# Fitting a nanobody to a Flavobacteriaceae receiver domain

The surface covered by this nanobody was a mostly helical patch, edged by loops, on a response regulator receiver domain-containing protein from Flavobacteriaceae.

Target sequence: MSDKRKIKILFIDDDKATNFLNKHLAKGYGDIESIYLKHSGFEAMEFLENCCNNCENIPNLIFLDINMPAMNGWEFLEEFYNLDEKVVNQIKVIILSSSDDPGDIKRFESNDRLLDFIRKPLNAQTLGSVIQKI

Starting nanobody: EVQLVESGGGLVQPGRSLTLSCAASGFTVSSYLMGWYRQAPGKQRELVAAIRRRFIYYADSVKGRFTISRDNAKNSIYLQMNSLRPEDTALYYCAAMSSSSEEFDYWGQGTQVTVSS

The predicted pose of the binder on its target:
């Protein structure tokens, strides 16, 4: 029996073109079973709450944009950590940022639950490196 | 009115190079995600390359051989195709994704590239 890991990715970014390109990058990997795109923190929270309720389609990897209107990535994380701990513990979160703000880097470094902080745009090399850590 | 007009297709021998051009009107190419798709007979349409600002995407089948570029002054994008192979034979489409869309919603008529001895 193959010991293949099934990877379910959720991309959260208010920029539809970025989500589209990230999906196409991820399609190049056979290890990835599912790719979900959400365009806001609210939309992503609704999706994750539904996953909790059904105990199905729970992503194991989230790429989270910081700079989103209405609910930024840091505000999203606060709500995300309030979800069912059994679900949250299954999910690795990576910050994607185009920001040069040292405060965001410090905030990432003070949060030992986040897997990585990656500058946008995502590329195939970086995505491959992340998939190896899962 | 949004228009995308491809040019530069043709018949070429394997190993040779070809440059496709796409002239856009009705919008600024720097503002949209721009892409090149191709469709070979009997196959599904495939995204080959895309460009938005600094973000550039290539399909694995063309990486290292094809280069997408943008000329804002001419409101155009290009696809430089090097080391062409018979399997690159396809109808090539220029496409644009408007800011209100989650998919490419503007398409050119296509330009044929045939790679054959």
């Amino acid at each position: 029996m193959s010991d293949k890991r099934k990877i379910k990715i959720l991309f959260i970014d208010d920029d539809k073109a970025t989500n589209f390109l990230n999906k196409h990058l991820a399609k190049g990997y056979g290890d990835i079973e599912s790719i979900y795109l959400k365009h806001s923190g609210f939309e992503a929270m609704e999706f994750l709450e539904n996953c909790c309720n059904n105990c199905e389609n729970i992503p194991n990897l989230i790429f989270l944009d910081i700079n989103m209107p209405a609910m930024n990535g840091w505000e999203f994380l606060e709500e995300f950590y309030n979800l069912d701990e059994k679900v949250v513990n299954q999910i690795k979160v990576i910050i994607l940022s185009s920001s040069d703000d040292p405060g965001d880097i410090k905030r990432f470094e003070s949060n030992d639950r986040l897997l990585d902080f990656i500058r946008k745009p995502l590329n195939a090399q970086t995505l491959g490196s992340v998939i190896q850590k899962i | 009115e949004v228009q995308l007009v491809e040019s530069g297709g043709g018949l070429v021998q394997p190993g040779r190079s070809l440059t496709l051009s796409c002239a856009a009107s009705g919008f600024t190419v720097s503002s949209y995600l721009m892409g090149w798709y191709r469709q070979a007979p009997g196959k599904q349409r495939e995204l080959v390359a895309a460009i938005r600002r600094r973000f550039i995407y290539y399909a694995d089948s063309v990486k290292g051989r094809f280069t997408i570029s943008r000329d804002n002054a001419k409101n155009s994008i290009y696809l430089q195709m090097n080391s062409l192979r018979p399997e690159d034979t396809a109808l090539y489409y220029c496409a644009a994704m408007s800011s209100s869309s989650e998919e490419f919603d503007y398409w050119g008529q296509g330009t044929q590239v045939t790679v054959s001895s």

Every structure and binding effect here came from computation, not experiment. Each mutant was built on and compared with the best design so far, called the template. Numbering is sequential along each chain, not by an antibody scheme.

## 1. Positions 55, 101 and 102

The mutations were F to L at position 55 in CDR2, plus S to T at position 101 and E to D at position 102 in CDR3. The starting nanobody had no reliable pose from which to read contacts.

The model said the trio strengthened the interface, and it became the template. L55 rested on target A17 and L21, T101 grazed target K16, and D102 hydrogen-bonded to target H39. No single mutation could be credited.

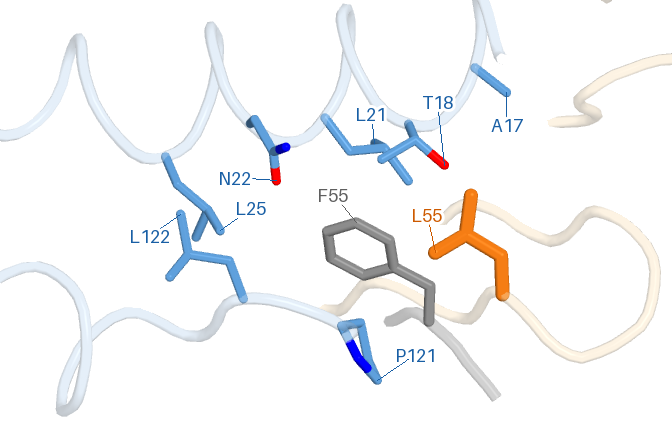
F to L at position 55 near target A17, L21 and P121, with the old side chain gray, the new one orange and target residues blue. These views use one predicted model apiece and draw its polar contacts as dashes; the text counts only contacts that most of the models share.

## 2. Position 102

D to Q at position 102 replaced the hydrogen-bond partner of target H39. With it, the nanobody was predicted to bind more loosely. No dependable pose emerged, but the longer, neutral amide may have been a poor substitute for a short carboxylate.

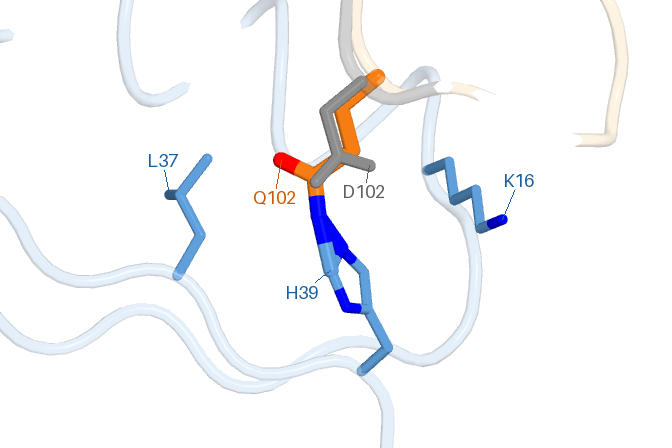
D to Q at position 102, with target K16, L37 and H39.

## 3. Position 57

Y to L at position 57 changed a CDR2 residue that lay against target L21 and H24 and hydrogen-bonded to the latter. Binding-wise, the mutant was modelled as impaired. Its placement was uncertain; perhaps leucine could not cover the helix as a broad ring did.

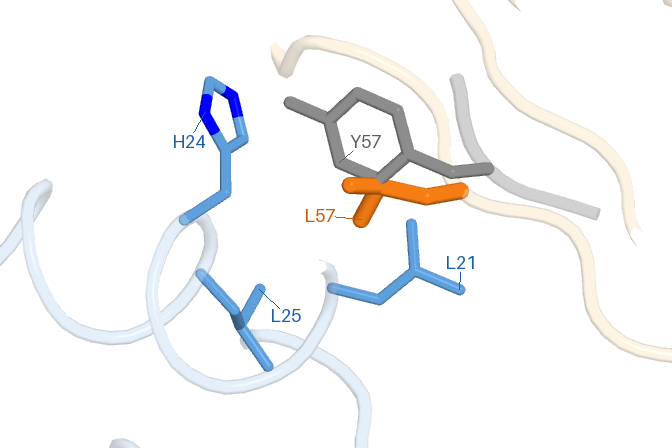
Y to L at position 57, with target L21, H24 and L25.

## 4. Position 33

L to M at position 33 altered a CDR1 contact with target A17 and L21. With this applied, predicted binding was roughly maintained, and the template kept leucine. M33 also reached target F20, and binder R52 met target A17, but the extra contacts brought no clear benefit.

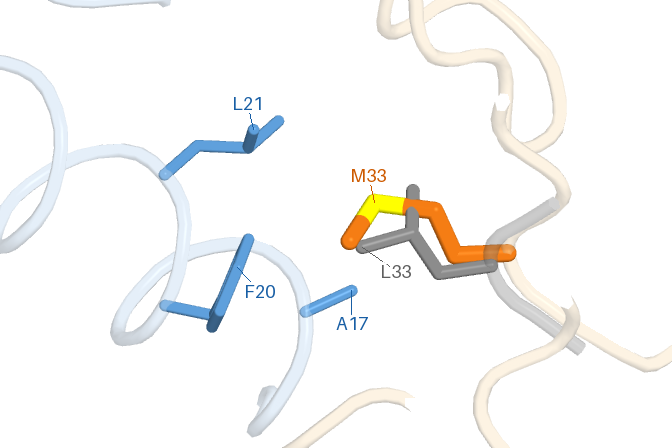
L to M at position 33, with target A17, F20 and L21.

## 5. Position 57

Y to S at position 57 swapped the ring on target L21 and H24 for a small polar group. The mutant was computed to be affinity-lowering and had no trustworthy pose. Together with mutant 3, this suggested that neither a hydroxyl nor hydrophobicity alone could replace tyrosine.

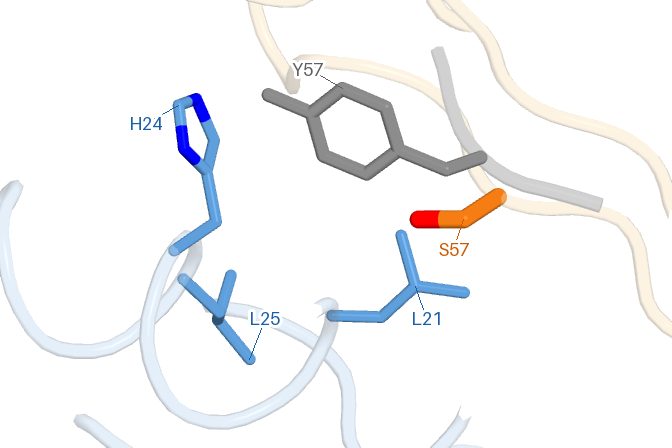
Y to S at position 57, with target L21, H24 and L25.

## 6. Positions 97 and 101

M to F at position 97 came with T to R at position 101. In the template's CDR3, M97 leaned on target F20 and T101 brushed target K16.

The model said the pair weakened the interface, leaving the pose unresolved. A rigid ring may have fitted poorly, or arginine may have repelled target K16.

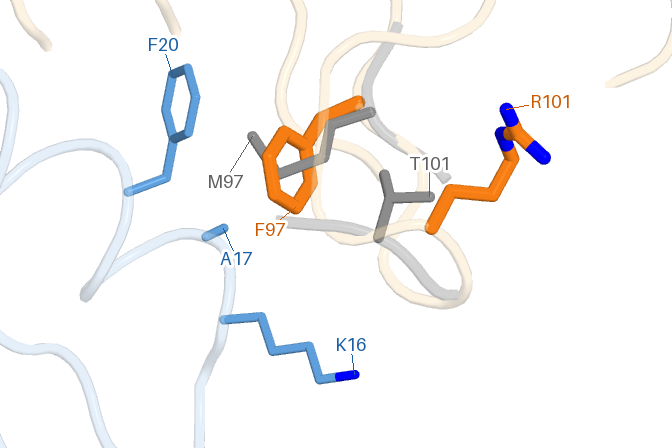
M to F at position 97 and T to R at position 101, with target K16, A17 and F20.

## 7. Position 104

F to S at position 104 replaced the CDR3 ring that sat against target F20. Once serine was in place, the nanobody was predicted to bind far more loosely and could not be placed reliably. Nonpolar packing between the two rings was probably an important anchor.

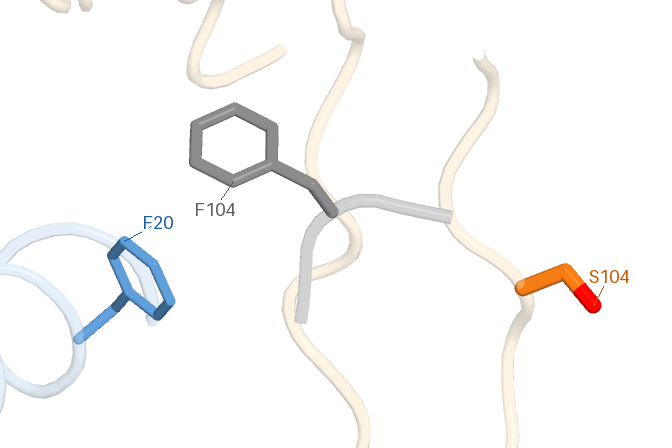
F to S at position 104 beside target F20, overlaid on the template's pose.

## 8. Positions 33, 55 and 102

This mutant combined L to I at position 33, L to G at position 55 and D to R at position 102. Both leucines had touched target A17 and L21, while D102 hydrogen-bonded to target H39.

Predicted binding was severely impaired, with no convincing pose. Lost packing at 55, altered branching at 33 and charge reversal at 102 were all plausible causes.

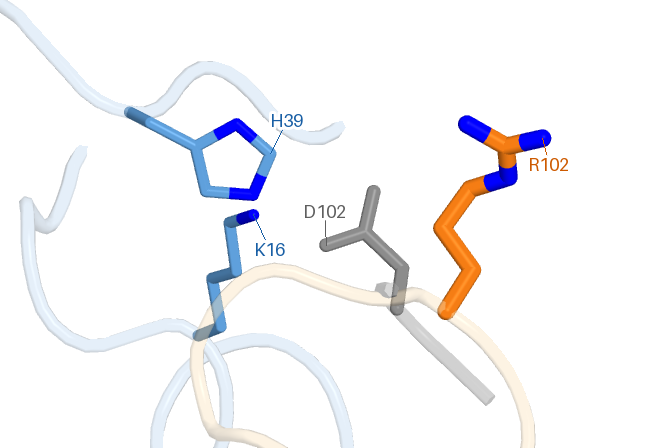
D to R at position 102 near target K16 and H39, overlaid on the template's pose.

## 9. Positions 33, 57 and 104

The mutations were L to F at position 33, Y to H at position 57 and F to I at position 104. Between them, the old residues covered target A17, F20, L21 and H24.

With these applied, binding was expected to be greatly reduced. The pose was uncertain, though reshaping so much of the helix-facing surface may have spoiled the fit.

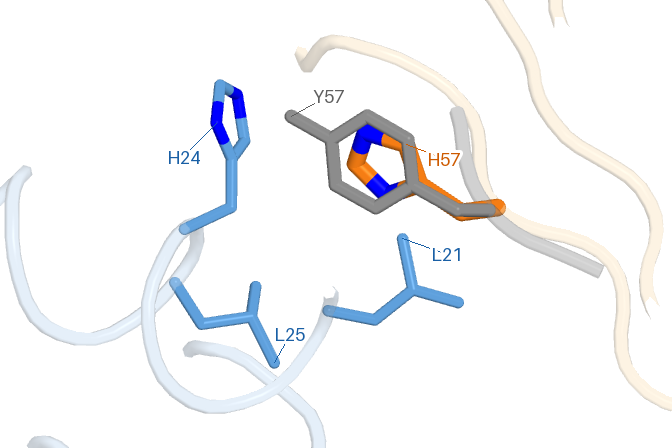
Y to H at position 57 near target L21, H24 and L25, overlaid on the template's pose.

## 10. Positions 52 and 101

R to Y at position 52 accompanied T to S at position 101. R52, in CDR2, had formed a salt bridge with target D15, and T101 had grazed target K16.

The mutant was computed to be affinity-enhancing and became the template. Y52 hydrogen-bonded to target D15 and packed against it and A17, while binder R53 took over the salt bridge. Binder L55 shifted from target A17 to P121, and binder Y57 lost its contact with target L21 and its hydrogen bond to H24.

S101 still only brushed target K16. Adding packing while keeping a salt bridge was thus a plausible explanation, although the tyrosine was never tested alone.

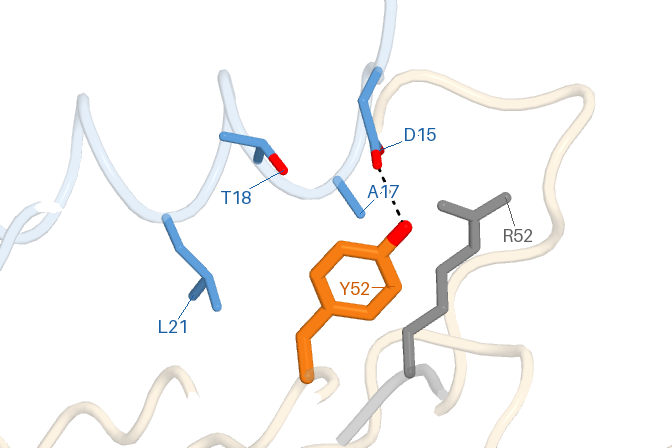
R to Y at position 52, with target D15, A17, T18 and L21.

## 11. Position 54

R to D at position 54 reversed a positive CDR2 charge that sat near target R119. The model said this strengthened the interface, and it was carried forward. D54 settled against target P121. Relief of charge repulsion probably helped, along with the fit of a short side chain against that loop.

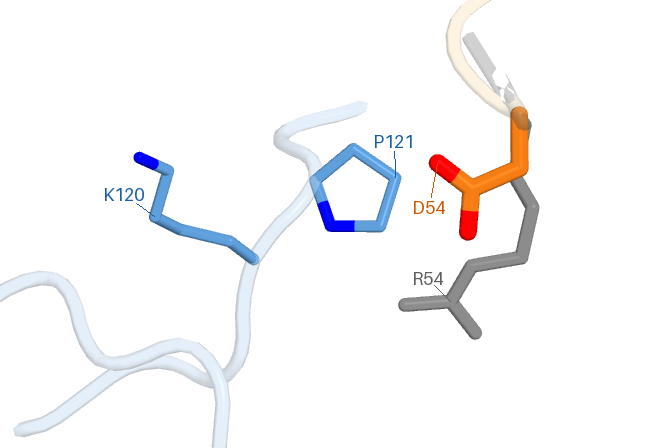
R to D at position 54, with target K120 and P121.

## 12. Position 55

L to F at position 55 put the starting residue back where leucine now touched target L21 and P121. The nanobody was predicted to bind more tightly, making this the new template. F55 kept both contacts and added target N22, so the ring seemed to fill the space between helix and loop better.

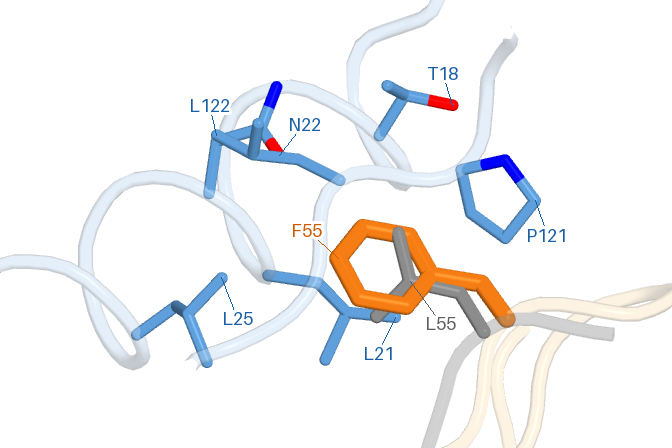
L to F at position 55, with target L21, N22 and P121.

## 13. Positions 33, 52 and 57

This mutant carried L to E at position 33, Y to R at position 52 and Y to F at position 57. L33 had contacted target A17, F20 and L21; Y52, target D15 and A17; and Y57, target H24 and L25.

Modelled binding was badly impaired, and no reliable pose remained. Burying a carboxylate on a nonpolar patch was a likely cost, but the other mutations may have contributed.

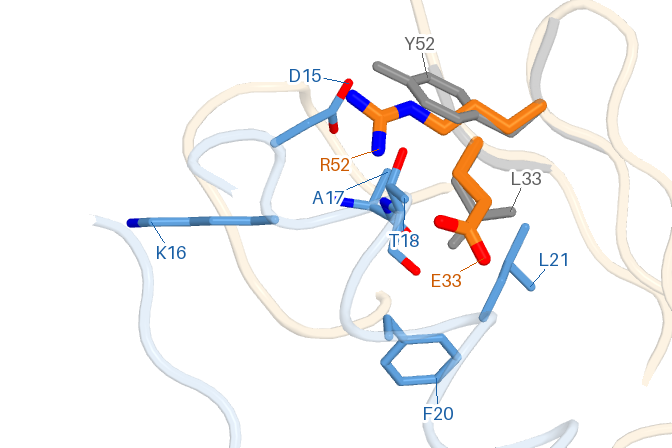
L to E at position 33 and Y to R at position 52 near target D15, A17, F20 and L21, overlaid on the template's pose.

## 14. Positions 33, 57 and 98

The mutations were L to N at position 33, Y to L at position 57 and S to T at position 98. L33 had covered target A17, F20 and L21, Y57 had met target H24 and L25, and S98 had no consistent partner.

With these applied, predicted binding was reduced. N33 lost target F20, L57 kept the tyrosine's partners, and T98 still had none. Binder Y52 gained target L21 and binder D102 formed a salt bridge with target K16, but these apparently did not offset poorer nonpolar coverage.

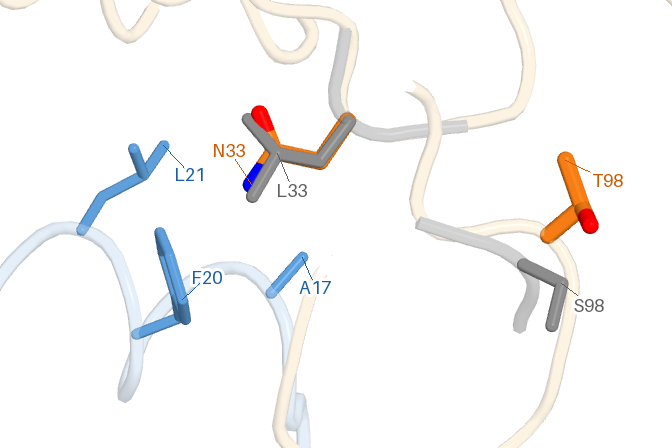
L to N at position 33 and S to T at position 98, with target A17, F20 and L21.

## 15. Positions 55 and 97

F to W at position 55 was paired with M to F at position 97. F55 had touched target L21, N22 and P121, and M97 target A17 and F20.

The mutant was computed to be affinity-lowering. W55 traded target N22 for T18, F97 added target K16, and binder D54 came off target P121. The extra bulk may have unsettled the packing.

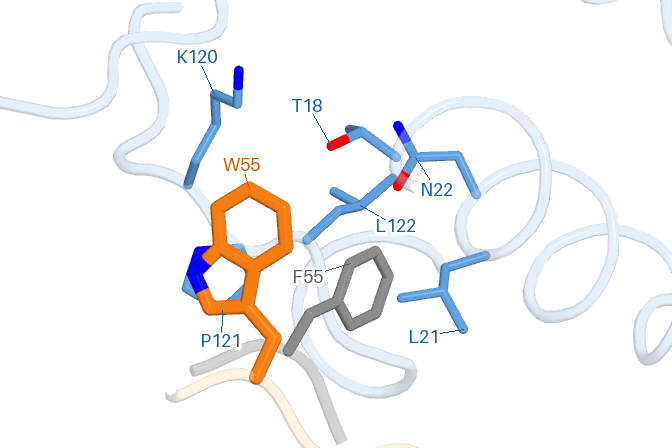
F to W at position 55, with target T18, L21, N22 and P121.

## 16. Positions 54 and 57

D to E at position 54 came with Y to L at position 57. D54 had rested on target P121, and Y57 on target H24 and L25.

The model said the pair weakened the interface. Both new residues kept those partners, while binder Y52 gained target L21 and binder F55 lost target N22. Mutant 3 made leucine a suspect, leaving glutamate's own effect unknown.

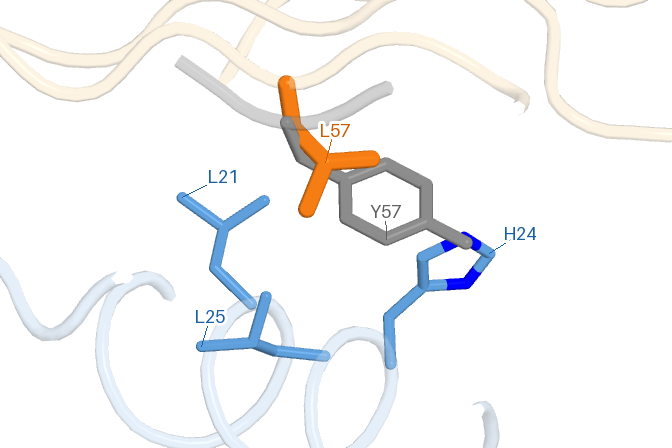
Y to L at position 57, with target L21, H24 and L25.

## 17. Position 54

D to F at position 54 put a ring where aspartate met target P121. With it, the nanobody was expected to bind more loosely. F54 only skimmed that proline, and binder Y57 lost target L25. A bulky neutral group apparently suited this spot less than a compact acid.

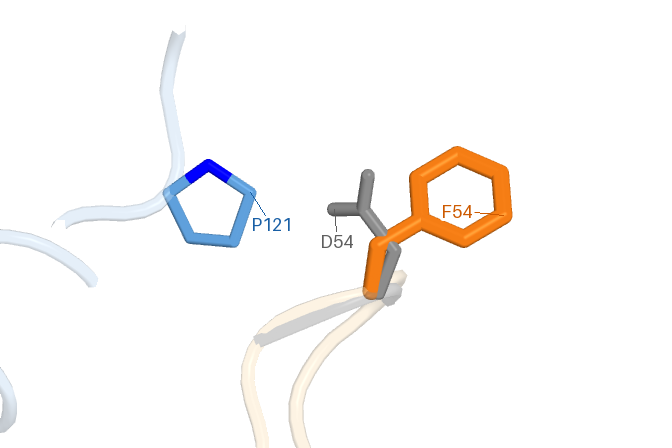
D to F at position 54, with target P121.

## 18. Position 54

D to G at position 54 removed the side chain lying on target P121. Binding-wise, the mutant was predicted to be heavily impaired.

G54 hardly reached the proline. Elsewhere, binder L47 met target F20, binder Y52 met target L21, and binder S99 made a backbone hydrogen bond with target K16. These contacts did not explain so large a drop; a floppier CDR2 or the missing negative charge might.

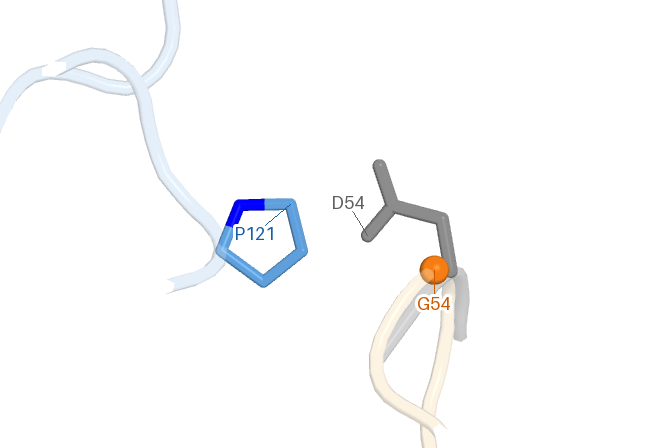
D to G at position 54, with target P121.

## What this target wanted

Mutant 12 was the best overall, with a confidently modelled interface and far better predicted binding than the start. Its net mutations were R to Y at position 52, R to D at position 54 and E to D at position 102.

Final nanobody: EVQLVESGGGLVQPGRSLTLSCAASGFTVSSYLMGWYRQAPGKQRELVAAIYRDFIYYADSVKGRFTISRDNAKNSIYLQMNSLRPEDTALYYCAAMSSSSDEFDYWGQGTQVTVSS

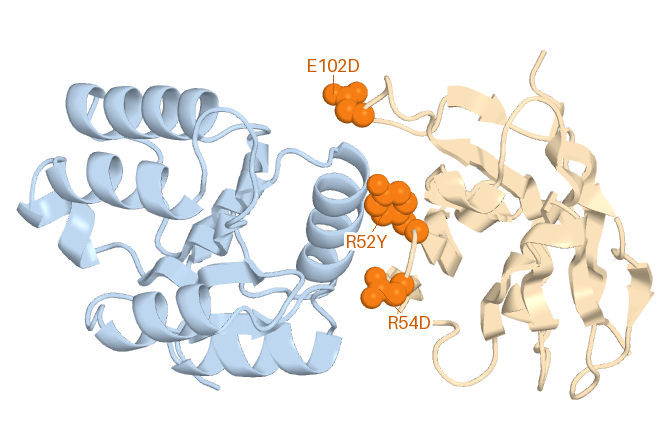
The final complex, with the target pale blue, the binder pale orange and side chains that differ from the start as orange spheres.

The predictions favored nonpolar cover over target A17, F20 and L21, supplied by binder L33, M97 and F104, with methionine tolerated at 33. They preferred aromatic rings to leucine at binder F55, between target L21, N22 and P121, and at binder Y57, on target H24 and L25. Framework L47 also touched target H24.

Around that core, the favored design set Y52 and R53 against target D15, a short acidic D54 against target P121, and D102 beside target K16.

The predictions argued against shrinking binder positions 57 or 104, against arginine, phenylalanine or glycine at 54, and against glutamine at 102. Polar residues at 33, tryptophan at 55 and phenylalanine at 97 also looked unfavorable, though each was tested only alongside other mutations.